A phenylalanine on a helix near the start of the target chain lay at the heart of the binding site, with aromatic and aliphatic binder side chains gathered around its ring. The target was a YbaB/EbfC family nucleoid-associated protein from Planctomycetota, and the binder was a helical miniprotein of 64 residues.

Target sequence: MFENFKLMGAVAGFLKNRDQITAAGDRIQKRLDGMRLTGRSEGDLVQVTMTGKMDVESVTISPVLASGMARGEDDRRLGEHLIAEAVNDALKKAQAAAIAVIDDEGDALGLPGLGEQLKQILPR

Starting binder: MSLEQELIKILLLNPSEEAVKKFEEVLKREGVPPKLQKEWTEEFKYYAKKPGAGILALAAGNQQ

Structure prediction before any mutation:
Amino acid sequence: MFENFKLMGAVAGFLKNRDQITAAGDRIQKRLDGMRLTGRSEGDLVQVTMTGKMDVESVTISPVLASGMARGEDDRRLGEHLIAEAVNDALKKAQAAAIAVIDDEGDALGLPGLGEQLKQILPR
Amino acid sequence: MSLEQELIKILLLNPSEEAVKKFEEVLKREGVPPKLQKEWTEEFKYYAKKPGAGILALAAGNQQ
């Protein structure tokens, strides 16, 4: 027999105050889609731009780095590391932006502290 | 990690379709009767497409 009262409490929110929550959720989605967060590698050799929803919009690799990566295995591995560095930097920035947007909308609904809760839950 | 936190992670870290599958797995794990599984999954599908709203809904439900 199902008796999990914590699950019932968590799910009860899905049924409650739907219009206000839907409106806030639509604002969150629109704000995140409109954001552009740029991650950068050492020396600005790679730049990655993504939305607040973490959709990658562009990757820019300097011509010097692109030429260097063709020279040999060590230079290729360095370039691959710089690409990963830029991606991870963009992801950190996009996550922080997403947390801030959700925190703002939660505050407006009388649900304070969501930003700190999300920081504790989400990877960095 | 609480069930609320687990549901928040499911909403934030997964594409909509995968989030729904993971939610269904949670309901089965917790022994929710099949009729309620069906009803709650339909509500969750809505929030899986709008994860920000889902997080707000979960937070509102747990203010009790």

The phenylalanine, target F14, met binder F23, F44, Y47, A57 and L58. Binder helix 1 also reached target I121 and L122, while helix 4 covered a nonpolar surface including target I28, I102 and L111. All structures here were predicted, and every effect on binding was a computed judgment of the modelled interface, not a measurement.

## Step 1: G31A

The mutation G31A was predicted to be severely damaging. G31, in the loop after binder helix 2, had only grazed target F2, yet the alanine variant could not be placed reliably on the target. So slight a contact did not explain the loss; the loop may have needed a backbone conformation that favors glycine. The starting sequence remained the working design.

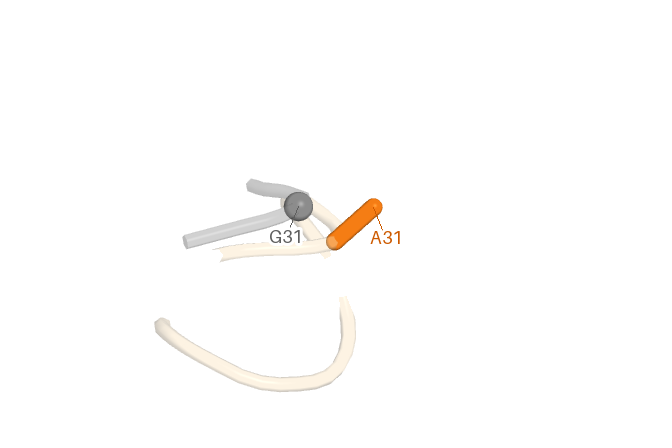
G31A is laid onto the earlier pose, with the old residue gray and the new one orange; target residues, blue in close-ups, are too distant to appear here. Each close-up shows one of several predicted models, with close polar atoms joined by dashes; the description keeps to bonds found in a majority of the models.

## Step 2: L27M

L27M was predicted to be tolerated, with no clear gain, and was not kept. The leucine in binder helix 2 had rested against target L7. Methionine found no consistent partner, while binder Y46 gained contact with target R18. This suggested that the leucine's contact was either dispensable or offset elsewhere.

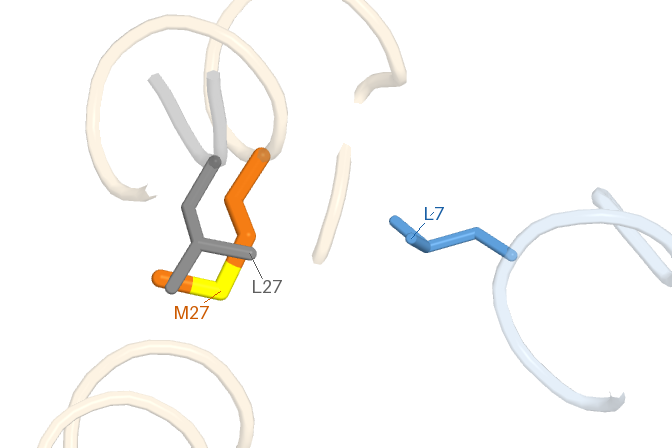
L27M is shown beside target L7.

## Step 3: L58A

A large drop in affinity was expected from L58A, so leucine stayed. From binder helix 4, L58 had covered target A10 and F14, and with alanine no dependable binding arrangement emerged. A methyl group probably could not fill the space beside the central ring.

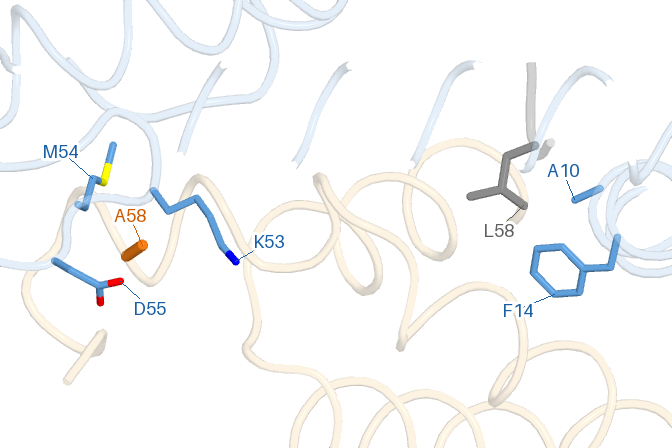
L58A is overlaid on the earlier pose, with target A10, F14, K53, M54 and D55.

## Step 4: L3Y

L3Y was predicted to be highly damaging and was discarded. L3, early in binder helix 1, had lain against target K6 and L7, but the tyrosine variant's placement was uncertain. A rigid ring with a polar tip may have been too bulky for a spot suited to a smaller aliphatic group.

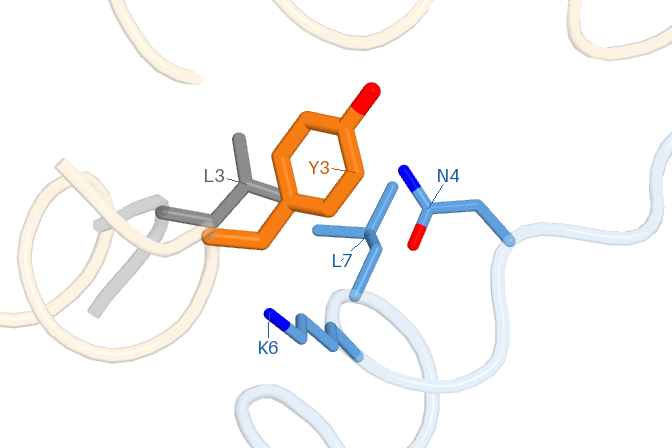
L3Y is superimposed on the earlier pose near target N4, K6 and L7.

## Step 5: K50N

K50N was expected to enhance affinity greatly, and it entered the working design. In the loop before binder helix 4, lysine had formed a salt bridge with target D26; asparagine instead made a hydrogen bond to target Q29. Binder W40 lost its contact with target F2, and binder Y46 its hydrogen bond to target T22.

These exchanges alone did not account for so large a gain. Exposed salt bridges often yield little once desolvation and the ordering of a long side chain are paid for, so a short, neutral amide may have suited this loop better.

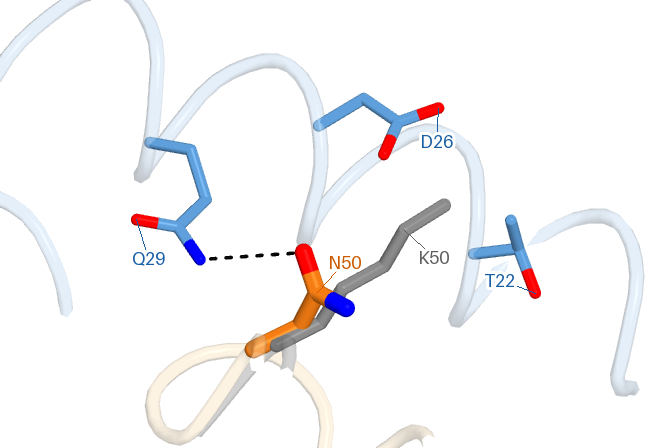
K50N appears with target T22, D26 and Q29.

## Step 6: E43G+A60R

Together, E43G+A60R were predicted to be strongly damaging, and neither was kept. E43 in binder helix 3 had touched target L15 and paired with the charge of target R18; glycine merely brushed L15. In helix 4, residue 60 traded target L111 for N17, and the backbone of binder K49 lost a hydrogen bond to target Q29. The missing salt bridge, a helix loosened by glycine or a charge near nonpolar surface could each have contributed.

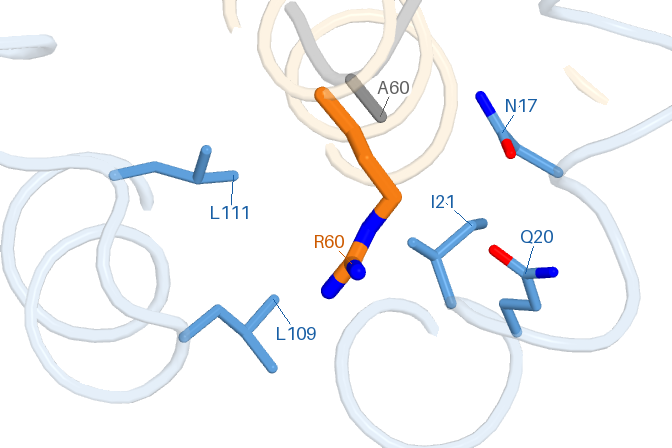
A60R is shown among target N17, Q20, I21, L109 and L111.

## Step 7: L12I

L12I was expected to reduce affinity and was set aside. Either isomer reached target L122 from binder helix 1, but with isoleucine, binder L13 lost L122 and binder L56 lost target I21 and E105. Branching next to the backbone may have shifted the helix enough to disturb packing some distance away.

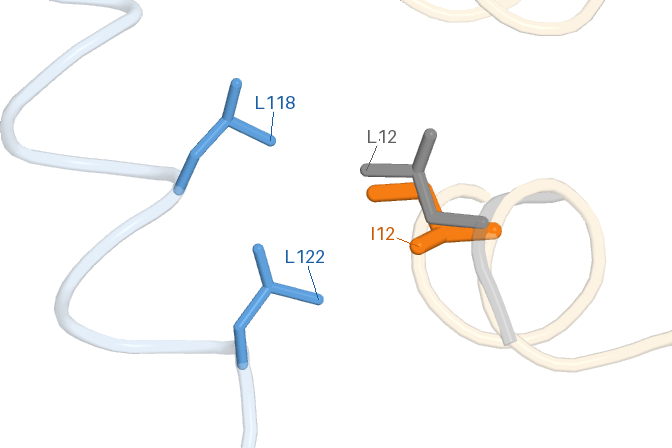
L12I is drawn with target L118 and L122.

## Step 8: E4R

The charge reversal E4R was predicted to be very damaging, so glutamate remained. This helix 1 position had skimmed target Q117, and arginine only skimmed target G9 and A10. Binder W40 regained target F2, while binder L56 lost target E105. Such small changes gave no clear explanation, although the negative charge may have helped stabilize the start of the helix.

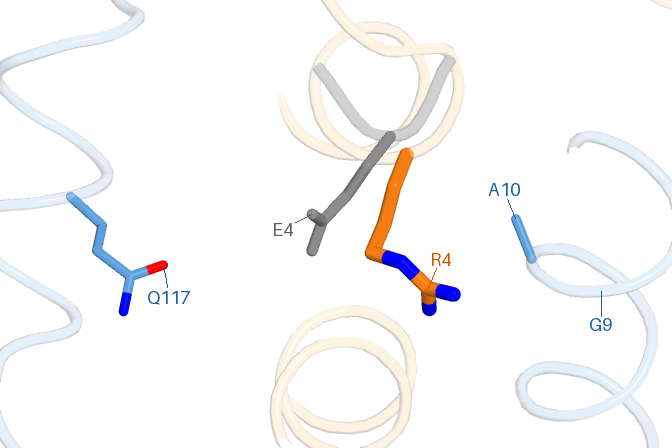
E4R is shown near target G9, A10 and Q117.

## Step 9: L56Y

Affinity was expected to fall sharply with L56Y, which was dropped. L56 in binder helix 4 had nestled among target I21, A24, I28, E105 and L109. With tyrosine the complex could not be modelled with confidence, plausibly because this enclosed, mostly nonpolar pocket could not accommodate a longer ring and its hydroxyl.

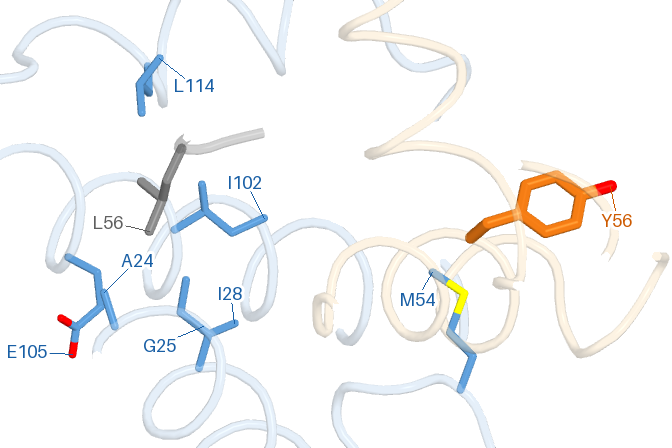
L56Y is laid onto the earlier pose amid target residues including A24, I28, I102 and E105.

## Step 10: G52F

G52F was predicted to be advantageous and joined K50N in the working design. At the start of binder helix 4, glycine had scarcely reached target I28 and I102. Phenylalanine settled against both, as well as target Q29, L32 and K53. Binder Q5 gained a hydrogen bond to target Q120, and binder W40 again met target F2.

The hydrogen bonds from binder N50 and the K49 backbone to target Q29 disappeared. Burying a ring in a vacant, largely hydrophobic hollow apparently outweighed them.

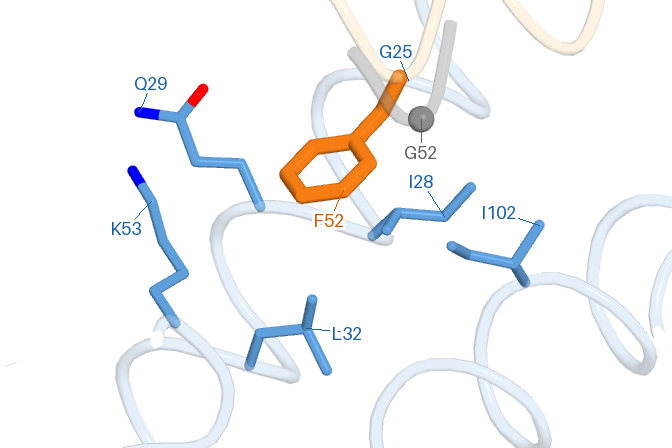
G52F is shown with target G25, I28, Q29, L32, K53 and I102.

## Step 11: L12M+A59H

The pair L12M+A59H was predicted to be tolerated without benefit, and the working design stood. Methionine gave up target L122 and only brushed target I102 and L118. Histidine in helix 4 kept alanine's contacts with target L111 and L114, adding hydrogen bonds to target Q117 and the P112 backbone. Other contacts formed too, although binder Q63 lost its bond to the target G110 backbone. The two mutations may have offset each other, or both may have mattered little.

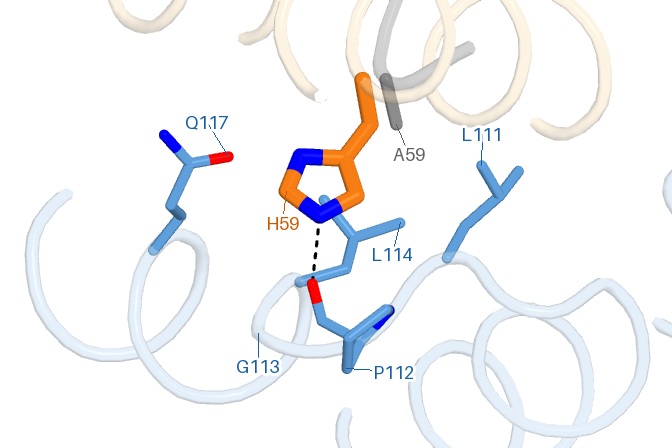
A59H appears beside target L111, P112, G113, L114 and Q117.

## Step 12: E4A+A59V

Reduced affinity was expected for E4A+A59V, and both were left behind. Alanine lost the marginal contact with target Q117, while valine preserved those with target L111 and L114. Binder Q5 and Q63 lost their hydrogen bonds to the target, and binder L56 parted from target I28. Either the removal of the negative charge or valine's poor fit in a helix could have been responsible.

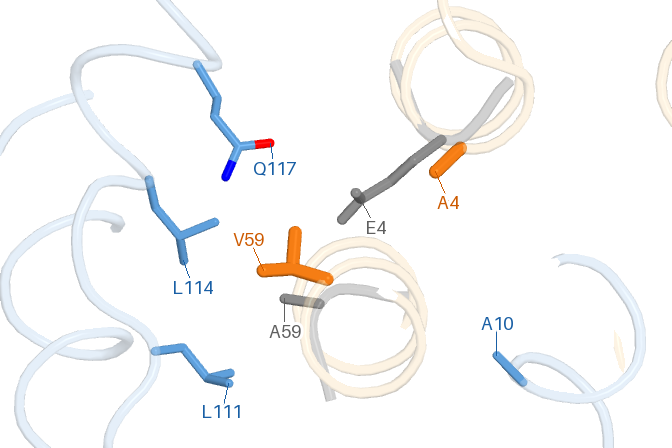
E4A+A59V is shown with target A10, L111, L114 and Q117.

## Step 13: L3V+V32W

L3V+V32W was expected to enhance affinity, and both mutations were carried forward. V3 retained leucine's contacts with target K6 and L7. In the loop after binder helix 2, V32 had touched target F2, whereas tryptophan lay against target L7 and M8 and hydrogen-bonded to target N4.

The surroundings rearranged as well. Binder P33 and W40 left target F2, W40 met target F14 and L15, binder V26 reached target L7, and binder Q5 lost its bond to target Q120. The indole's broad face and NH group offered a plausible explanation, but the shares of the two mutations were not separated.

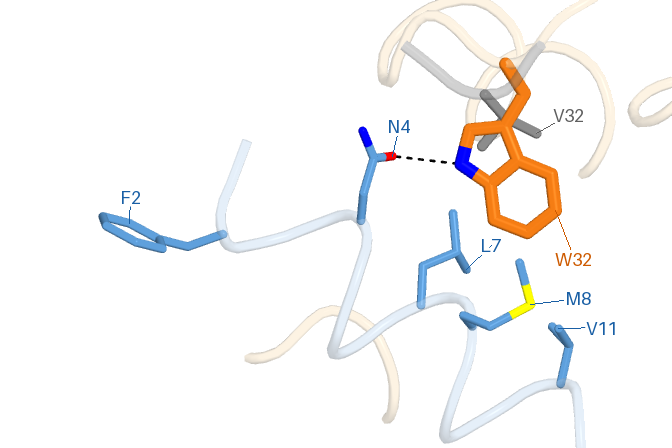
V32W is drawn among target F2, N4, L7, M8 and V11.

## Step 14: L13M+Y46L

L13M+Y46L was predicted to be severely damaging and was not adopted. L13 in binder helix 1 had made only glancing contact with target L122. Y46 in helix 3 had leaned on target R18 and hydrogen-bonded to target T22. The variant had no trustworthy placement, and although loss of the ring was a reasonable suspect, the methionine could not be ruled out.

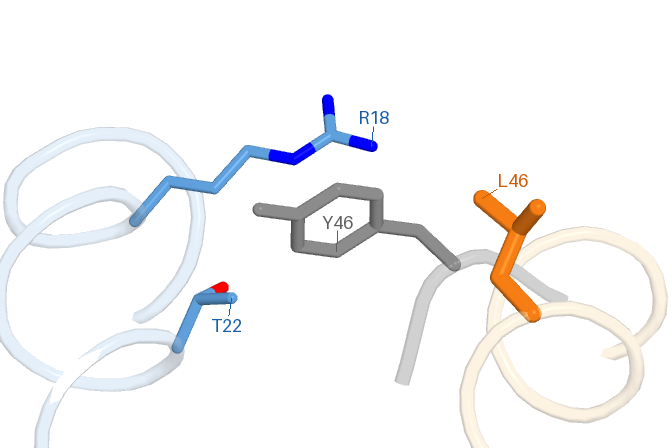
Y46L is shown next to target R18 and T22.

## Step 15: Y46F

Y46F was expected to leave affinity essentially unchanged, so tyrosine was retained. Phenylalanine still lay along target R18 but could not bond to target T22, and binder V26 lost target L7. The hydroxyl therefore seemed to add little, and any value in this position probably came from its ring.

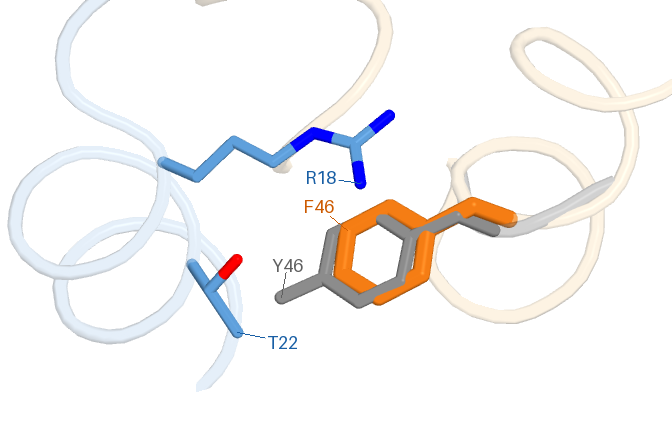
Y46F appears with target R18 and T22.

## Step 16: K9F

K9F was predicted to be damaging, and lysine stayed. Both side chains touched target I121 from binder helix 1, so the ring won no new partner. The backbone of binder A60 gained a hydrogen bond to target K16, but binder L12 lost target L122 and binder V26 lost target L7. The added bulk may have displaced useful packing nearby.

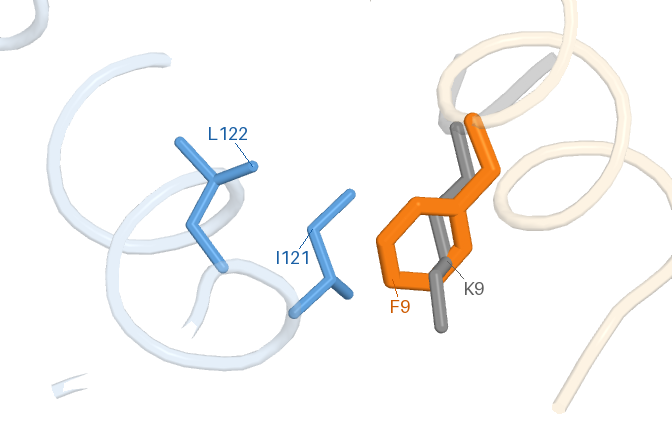
K9F is shown beside target I121 and L122.

## Step 17: I8V+L12E

I8V+L12E was expected to reduce affinity greatly and was discarded. I8 and L12, a turn apart on binder helix 1, had met target I121 and L122 respectively, and the variant yielded no reliable model of the complex. Shortening one and charging the other probably spoiled this hydrophobic patch, though their separate effects were unknown.

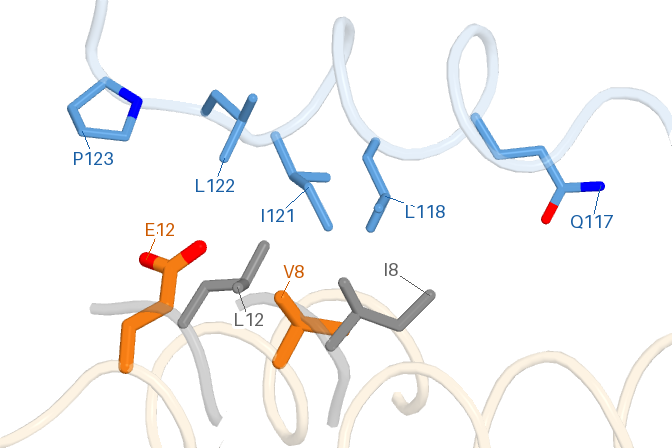
I8V+L12E is drawn with target Q117, L118, I121, L122 and P123.

## Step 18: F52Y+N62D

The combination F52Y+N62D was predicted to be tolerated but brought no advantage, leaving the working design as it was. Tyrosine kept all of phenylalanine's partners, suggesting that the hollow accepted either ring. Near the binder's C terminus, N62 had grazed target G9 and A10, and aspartate grazed only G9. Binder V26 lost target L7.

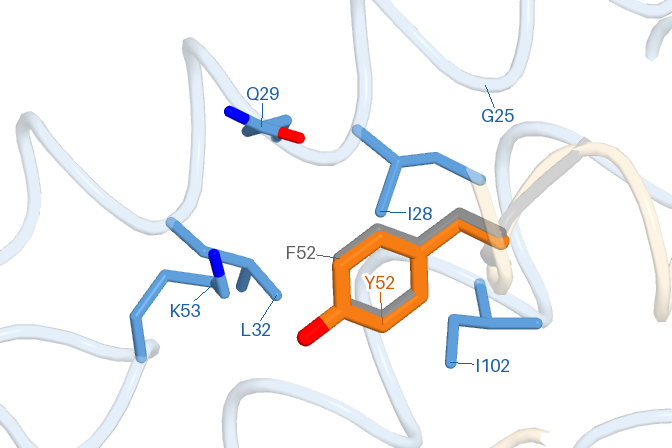
F52Y appears among target G25, I28, Q29, L32, K53 and I102.

## Step 19: W32H

W32H was predicted to be highly damaging, so tryptophan remained. Histidine still touched target N4 and L7 but lost the hydrogen bond to N4 and the contact with target M8. Binder V3, V26 and W40 also parted from target K6, L7 and F14, respectively. The smaller, more polar ring apparently could not hold this region together, supporting an important role for the indole.

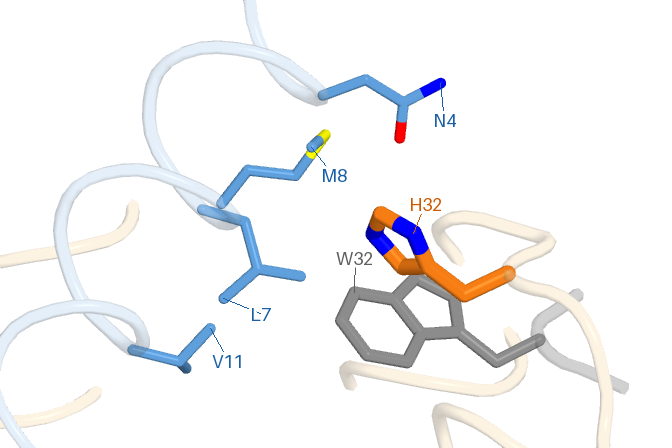
W32H is shown with target N4, L7, M8 and V11.

## The final design and the target's preferences

The best design overall was the one reached in step 13, carrying L3V+V32W+K50N+G52F. Its interface was modelled with confidence, and its predicted binding was far better than that of the starting binder.

Final binder: MSVEQELIKILLLNPSEEAVKKFEEVLKREGWPPKLQKEWTEEFKYYAKNPFAGILALAAGNQQ

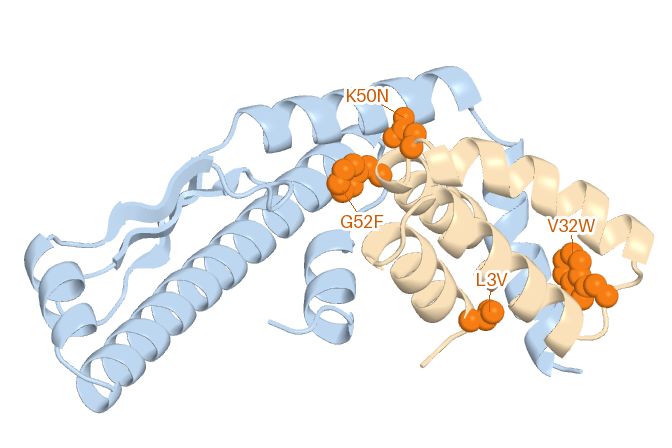
The whole final complex shows the target in pale blue and the binder in pale orange, with side chains that differ from the start as orange spheres.

The predictions favored a hydrophobic center around target F14, built from binder W40, F44, Y47, A57 and L58, with binder E43 pairing with target R18 at its rim. Large rings were favored on either side: tryptophan at binder position 32 against target N4, L7 and M8, and phenylalanine or tyrosine at position 52 beside target I28, L32 and I102. Leucine was preferred at binder positions 56 and 58, and nonpolar side chains at 8 and 12 suited target I121 and L122. The models also favored glycine at binder position 31, asparagine over lysine at 50 and glutamate at 4, while accepting tyrosine or phenylalanine at 46.

They disfavored shrinking binder residues 32 or 58, placing tyrosine at 3 or 56, and introducing phenylalanine at 9, isoleucine at 12 or arginine at 4. Removing E43, losing the ring at 46 and charging 12 or 60 were also suspect, though each was tried only alongside another mutation. Added bulk was predicted to help where it reached unoccupied nonpolar surface, whereas extra hydrogen bonds alone were a poor guide to predicted affinity.